Biochemist: Which surface of the target does this minibinder cover?

Structural biologist: A patch of L-fucose mutarotase from Pseudomonadota where two helices and several loops present a mix of aromatic and charged side chains. All the structures and binding outcomes here are computational estimates, with no measurement behind them.

Biochemist: The target sequence is: MLKGIDPLLTPELLMHLSAMGHGEWVAVVDANFTADYLSQGKPVVRLPGHSLERVCKAVLSVFPLAADVAQPVAFMRVCNSPEGHATEAQQAVIDLAVAEGLHPSHVESVERFAFYDKIKSASLLVQTGEGTAYGNAMFCKGVILF

The 77-residue starting binder is: GRSLEEVREFLRRFLGRELSDEEVRQFLELGEASPKAFVYDVVSERAAVARLSREESEELRREVREEFRELRRRLSQ

Structure prediction before any mutation:
């Protein structure tokens, strides 16, 4: 436990988040996601029993979002959904991004096969206990200016 | 080809919709790379569209897994 650090940020999770460079992506995925396959041998940190929203809140408490990327937040679009559709879990992630100062247009709804390709390039996967379908999100690391 | 048409019929059965040739090819490639990821994707779409309960989704997952295993066996002959 560290002063001012969300307790969900375990030593392992903090180590991986800190080691990531500018422009690298972390993927936060639901309980049923095939993380071992899609990680491509990259680290998978597991946080069972926690929702997508709760884990994303913890990550964003220390993880700066890229300002030089048009859409530094992404989620997997529900197939055949109307434009602008987001699940309840996805909307919670959008709300967290807005609280970080982003506009909703800075959050990308990515077609599912393109999303799988995007996850394969991620530097870190965090598998949650999220039980709803499409409970996945990705974040692009920015810089901290002093 | 035979693989493309078998996968199309499988997807039509479980997703309840018509799919484009490109979408069917993408599913075929996914299933060849990872049968588990194929099953995950099919169940996720069906569960969201049909608003399945947790129990119904798990039941569907078992069925899709078994049926896809059978399909893969047939296609490998």
């Amino acid at each position: 436990m560290l002063k001012g650090i969300d307790p969900l940020l375990t030593p392992e999770l903090l180590m991986h988040l800190s080691a990531m460079g500018h422009g690298e992506w972390v993927a936060v995925v639901d309980a049923n996601f095939t993380a071992d396959y899609l990680s491509q041998g990259k680290p998978v940190v597991r946080l069972p029993g926690h929702s997508l929203e709760r884990v994303c809140k913890a990550v964003l408490s220390v993880f700066p979002l890229a300002a030089d990327v048009a859409q530094p937040v992404a989620f997997m679009r529900v197939c055949n959904s109307p434009e602008g559709h987001a699940t309840e879990a996805q909307q919670a992630v959008i709300d967290l991004a807005v609280a970080e100062g982003l506009h909703p247009s800075h959050v990308e709804s990515v077609e599912r096969f393109a999303f799988y390709d995007k996850i394969k390039s991620a530097s870190l996967l965090v598998q949650t206990g999220e039980g709803t379908a499409y409970g996945n999100a990705m974040f692009c690391k920015g810089v901290i200016l002093f | 080809g035979r693989s493309l048409e078998e996968v199309r019929e499988f997807l039509r059965r479980f997703l309840g919709r018509e799919l484009s040739d490109e979408e069917v090819r993408q599913f075929l490639e996914l299933g060849e790379a990872s049968p588990k990821a194929f099953v995950y994707d099919v169940v996720s779409e069906r569960a969201a569209v049909a608003r399945l309960s947790r129990e119904e989704s798990e039941e569907l997952r078992r069925e899709v897994r078994e049926e896809f295993r059978e399909l893969r066996r047939r296609l490998s002959q």

What happens in the mutant with Q26K and S34H?

Structural biologist: Predicted affinity rises. In binder helix 2, Lys26 rests against target Phe113 as glutamine did. In the following loop, His34 keeps serine's contact with target Tyr37 and also reaches Thr34. The larger ring may cover more surface, though either swap could be responsible. This becomes the baseline, the design that further swaps build on.

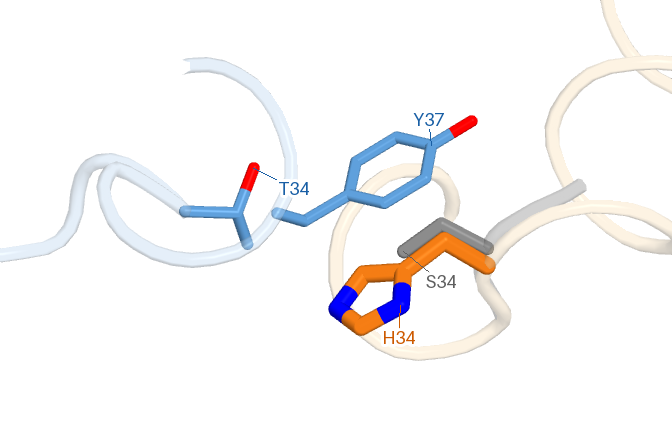
S34H beside target Thr34 and Tyr37, with the old side chain gray, the new one orange and target residues blue. Only one of the repeated predictions is pictured each time, with dashes for its possible hydrogen bonds; the discussion ignores those that don't recur across predictions.

Biochemist: What about R17A, L30I, A47L and R61K?

Structural biologist: That is expected to be a much weaker binder. In the baseline, loop residue Arg17 touches target Asn80 and helix 4's Arg61 touches target Asn32, while binder Leu30 and Ala47 only graze the surface. The mutant cannot be placed reliably, so the cause is unclear.

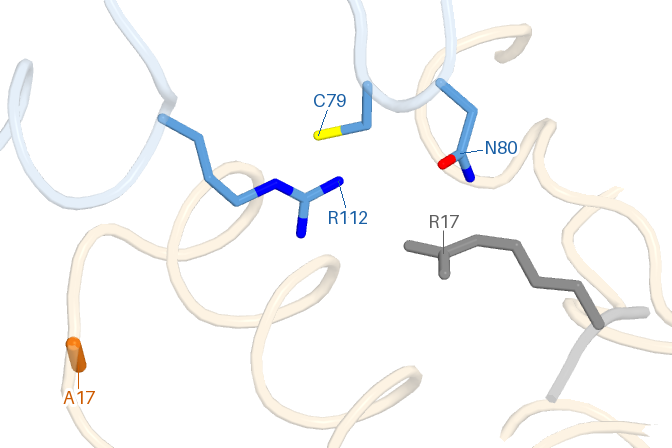
R17A overlaid on the baseline pose, near target Cys79, Asn80 and Arg112.

Biochemist: And R17Q, E23Q, A33V and E45K?

Structural biologist: Predicted affinity falls sharply, with no dependable bound structure. Glu45, in binder helix 3, forms a salt bridge with target Arg112 in the baseline. Lysine would turn that attraction into repulsion, a plausible cause among the four swaps.

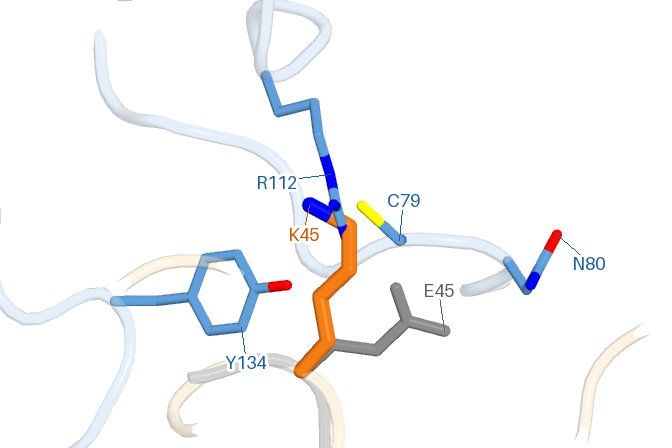
E45K overlaid on the baseline pose, near target Cys79, Arg112 and Tyr134.

Biochemist: How does K26M with Y40L fare?

Structural biologist: Much weaker binding is predicted, and the placement is uncertain. Helix 3's Tyr40 normally hydrogen-bonds to target Asp30 and Asn136 and lies against Asn32 and Phe33. Leucine has neither the ring nor the hydroxyl, which probably matters more than changing Lys26 beside target Phe113.

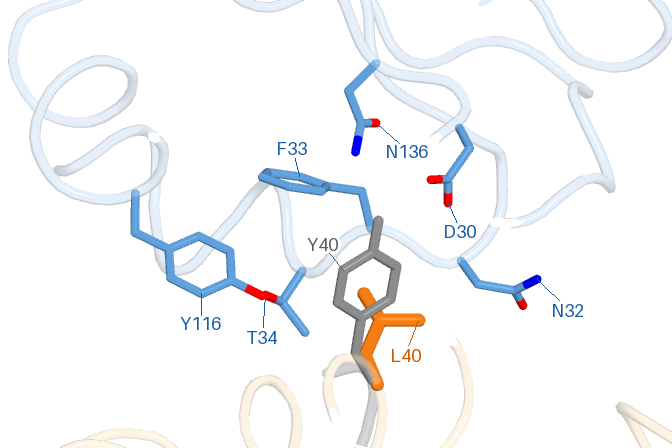
Y40L on the baseline pose, among target Asp30, Asn32, Phe33 and Asn136.

Biochemist: What do R17Y and A47W do?

Structural biologist: They lower predicted affinity greatly. Binder Ala47 just brushes target Ala133, so tryptophan may not fit, and replacing Arg17 could disturb the contact with target Asn80. Without a trustworthy model of the complex, both remain guesses.

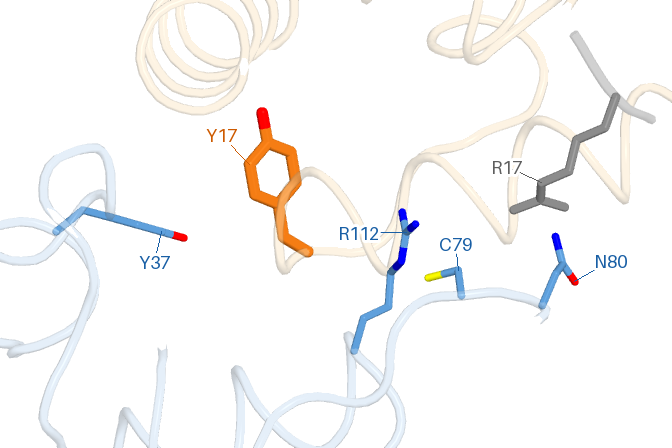
R17Y on the baseline pose, with target Cys79, Asn80 and Arg112.

Biochemist: And A33D with Y40W?

Structural biologist: This too is expected to be a far weaker binder, with no settled position on the target. Tryptophan is aromatic but bulkier than binder Tyr40 and lacks its hydroxyl. The other swap introduces a charge where binder Ala33 skims target Tyr37, so either could hurt.

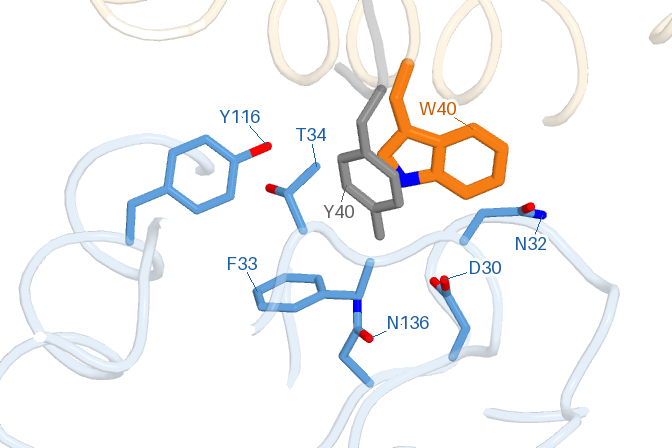
Y40W with target Asp30, Asn32, Phe33 and Asn136.

Biochemist: Suppose Y40W comes with F27S instead?

Structural biologist: Predicted affinity again falls steeply. Binder Trp40 touches target Asn32, but the hydrogen bonds to Asp30 and Asn136 and the packing against Phe33 are gone. In helix 2, Phe27 leaned on target Arg112 and Phe113, whereas the small serine scarcely reaches Phe113. Both losses may contribute.

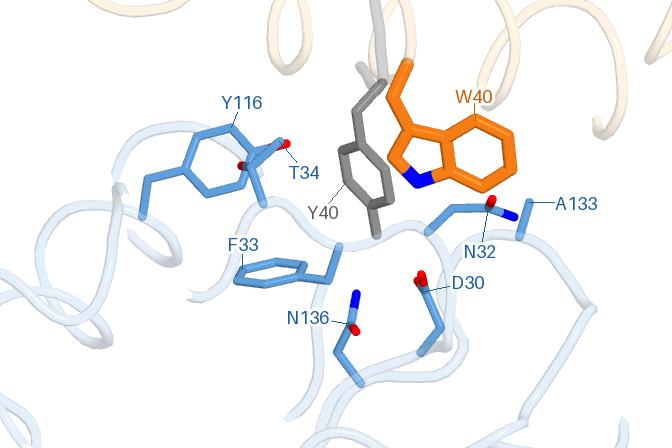
Y40W among target Asp30, Asn32, Ala133 and Asn136.

Biochemist: What about F27Y, A37L, S44M and E58R?

Structural biologist: That mutant is expected to be a stronger binder. In helix 3, Ala37 touched target Thr34 and Tyr37; leucine instead nestles against Phe33, Leu38 and Tyr116. Binder Met44 keeps serine's contact with target Tyr134 and adds Ala133. Binder Tyr27 retains target Phe113 but loses Arg112, and helix 4's Arg58 has no lasting contact. Added hydrophobic packing may explain the gain, though no swap is isolated. All four enter the baseline.

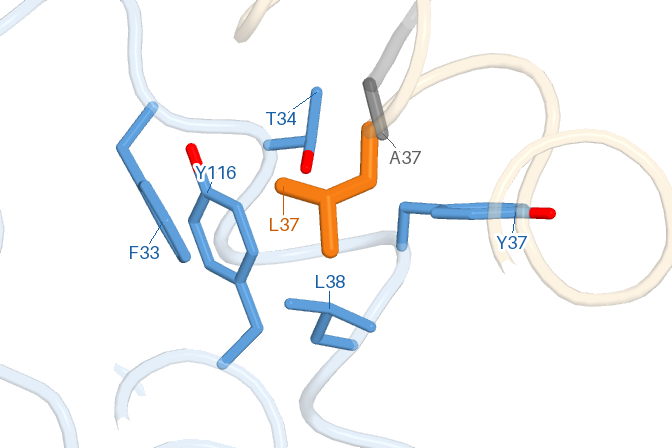
A37L with target Phe33, Thr34, Tyr37, Leu38 and Tyr116.

Biochemist: And E45Q with A48V?

Structural biologist: Predicted affinity falls. Binder Gln45 preserves the hydrogen bond that Glu45 now makes to target Tyr134, but being neutral, it touches Arg112 without a salt bridge. Binder Val48, like alanine, hardly meets target Ala133 and Tyr134, so the lost charge is the likelier cause.

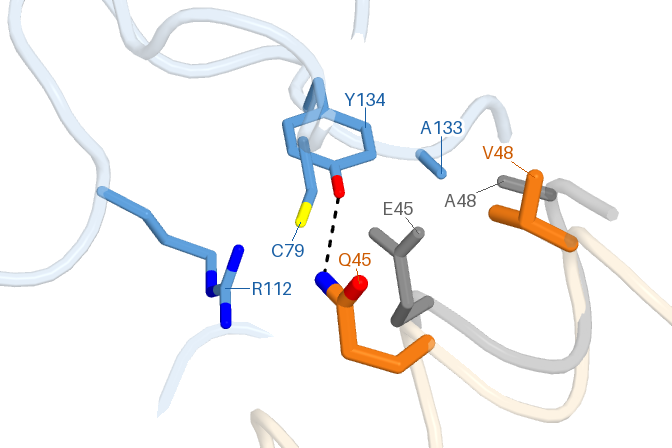
E45Q and A48V near target Arg112, Ala133 and Tyr134.

Biochemist: How about E23D with A48Y?

Structural biologist: Here predicted affinity rises. Where helix 3's alanine made only glancing contact, Tyr48 lies against target Val78, Thr87, Ala133 and Tyr134 and hydrogen-bonds to His85. A large ring with a polar tip seems to suit these loops. Helix 2's Asp23 stays peripheral, as glutamate was, so the tyrosine is the more plausible contributor. Both swaps join the baseline.

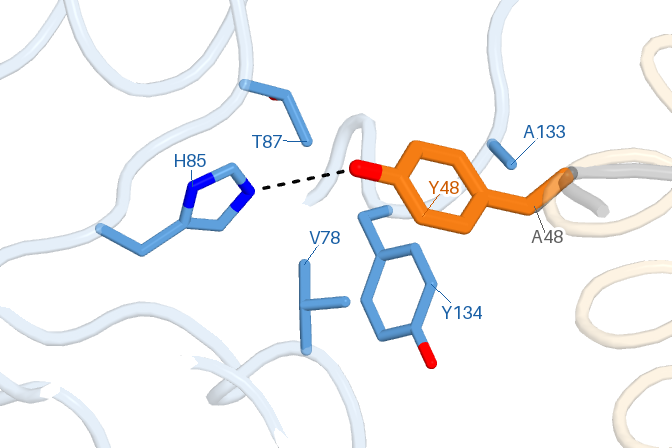
A48Y among target Val78, His85, Thr87, Ala133 and Tyr134.

Biochemist: What follows from L19V, D23E, H34S and L37A?

Structural biologist: Predicted affinity is essentially unchanged, and the baseline stays. Binder Ser34 keeps target Tyr37 but loses Leu38, while binder Ala37 returns to target Thr34 and Tyr37. Binder positions 19 and 23 make little or no contact. So His34 and Leu37 look dispensable, although both arrived in improved mutants; compensation among the swaps is also possible.

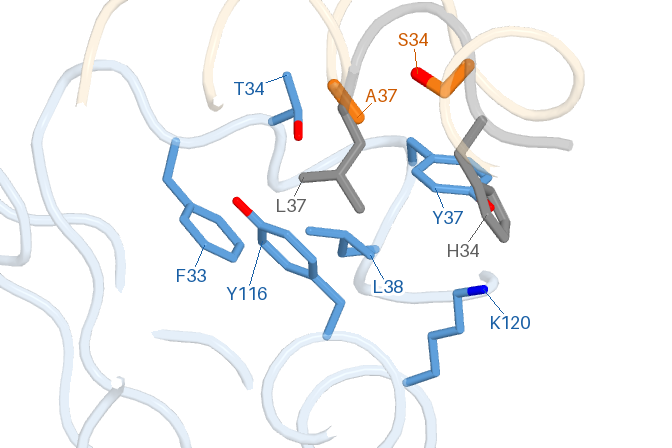
L37A and H34S near target Phe33, Thr34, Tyr37 and Leu38.

Biochemist: And Y27L, Y40L, D41N and E45Q?

Structural biologist: A far weaker binder is expected, and no reliable complex emerges. Binder Asp41 and Glu45 both form salt bridges with target Arg112, which their amide replacements cannot do. The mutant also gives up Tyr40's hydroxyl and the Tyr27 ring beside target Phe113, so the blame cannot be divided.

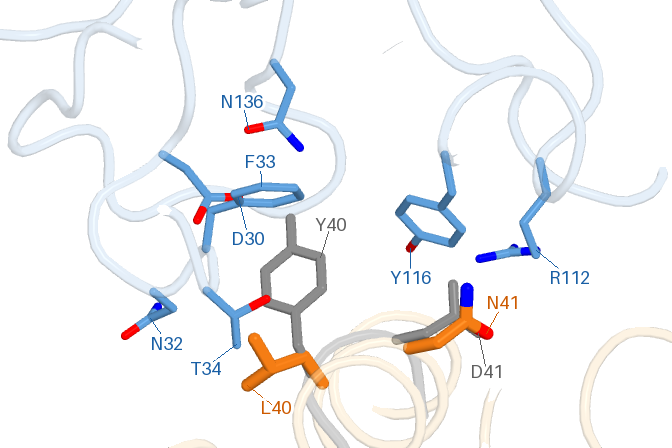
Y40L and D41N on the baseline pose, near target Asp30, Arg112, Tyr116 and Asn136.

Biochemist: What do L30E and D41E give?

Structural biologist: A large fall in predicted affinity. In helix 3, Glu41 still hydrogen-bonds to target Tyr116 but loses aspartate's salt bridge to Arg112, suggesting that length matters as well as charge. Binder Glu30 meets target Phe113 more closely than leucine did, and a carboxylate against that nonpolar ring may also be costly.

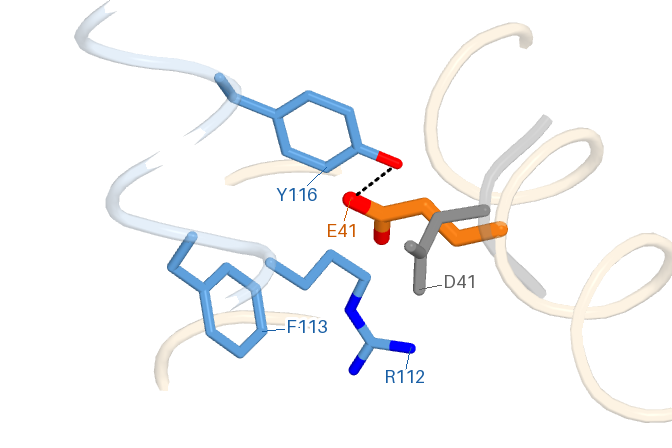
D41E beside target Arg112, Phe113 and Tyr116.

Biochemist: How about L37M with M44L?

Structural biologist: It is expected to bind much more weakly. Binder Met37 trades target Phe33 for Thr34 and Tyr37, while binder Leu44 touches the same residues as methionine. Elsewhere, binder His34 and Lys36 lose contacts, and Glu45 loses its hydrogen bond to target Tyr134. The new shapes may shift the interface, but the contacts do not fully explain so large a drop.

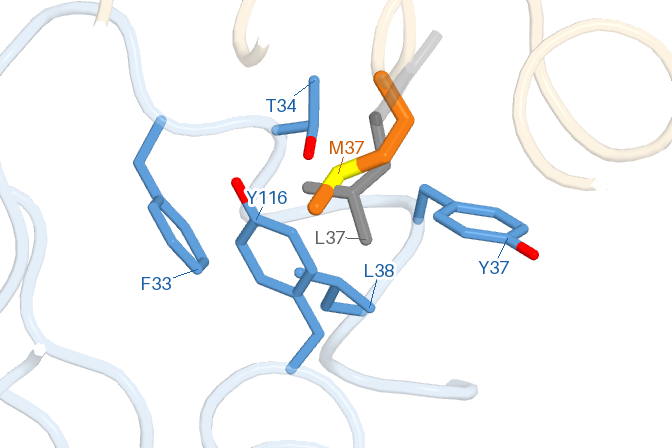
L37M among target Phe33, Thr34, Tyr37, Leu38 and Tyr116.

Biochemist: And Y27F with E45K?

Structural biologist: Predicted affinity drops a long way. Binder Lys45 puts a positive charge beside target Arg112, losing both the salt bridge and the hydrogen bond to Tyr134. Binder Phe27 slips off target Phe113, but earlier baselines carried phenylalanine there, so the charge reversal is the stronger suspect.

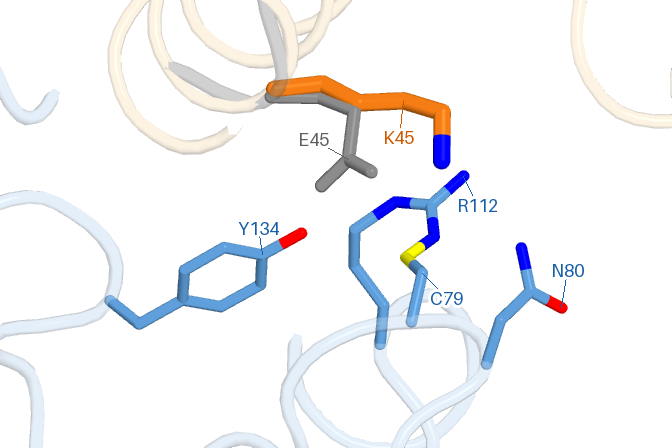
E45K near target Cys79, Asn80, Arg112 and Tyr134.

Biochemist: What about R17E with Y40F?

Structural biologist: That is expected to be a much weaker binder, with its placement unresolved. Phenylalanine keeps binder Tyr40's ring but lacks the hydroxyl for bonding to target Asp30 and Asn136. Binder Arg17 only grazes target Cys79 and Asn80 in this baseline, which points toward the hydroxyl, though reversing arginine's charge could matter too.

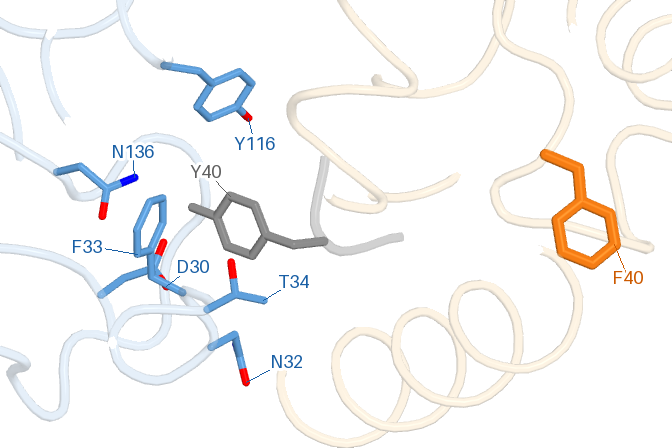
Y40F on the baseline pose, with target Asp30, Asn32, Phe33 and Asn136.

Biochemist: Which design comes out best overall?

Structural biologist: The one carrying E23D, Q26K, F27Y, S34H, A37L, S44M, A48Y and E58R. It is expected to be a far stronger binder than the start, and its interface is modelled with confidence.

Its sequence is: GRSLEEVREFLRRFLGRELSDEDVRKYLELGEAHPKLFVYDVVMERAYVARLSREESRELRREVREEFRELRRRLSQ

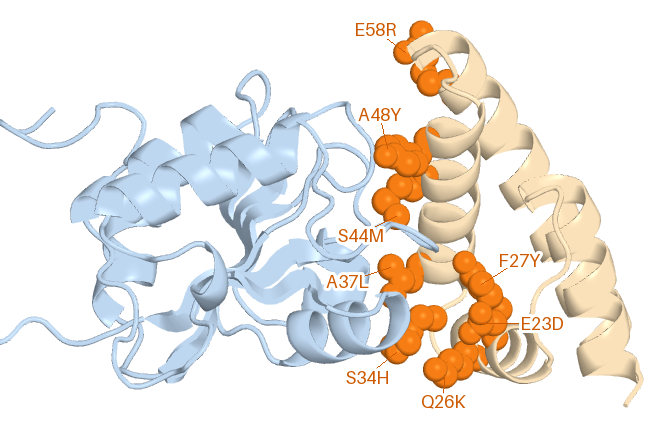
The final complex, with the target pale blue, the binder pale orange and side chains that differ from the start as orange spheres.

Biochemist: So what does this target want from a binder?

Structural biologist: The predictions favor an interface carried by binder helix 3. They favor tyrosine at 40, bonding to target Asp30 and Asn136, and aspartate at 41 with glutamate at 45, both pairing with target Arg112. Methionine at 44 and tyrosine at 48 cover target Ala133 and Tyr134, with that tyrosine also reaching His85. From helix 2, an aromatic ring at 27 meets target Phe113, while binder positions 34 and 37 appear to accept small residues too.

They disfavor replacing binder Tyr40, even with another aromatic, neutralizing or reversing Glu45, lengthening Asp41, and combining Met37 with Leu44. Every mutant that replaces Arg17 also fares poorly. Since swaps always come in groups here, each single-position preference remains an inference.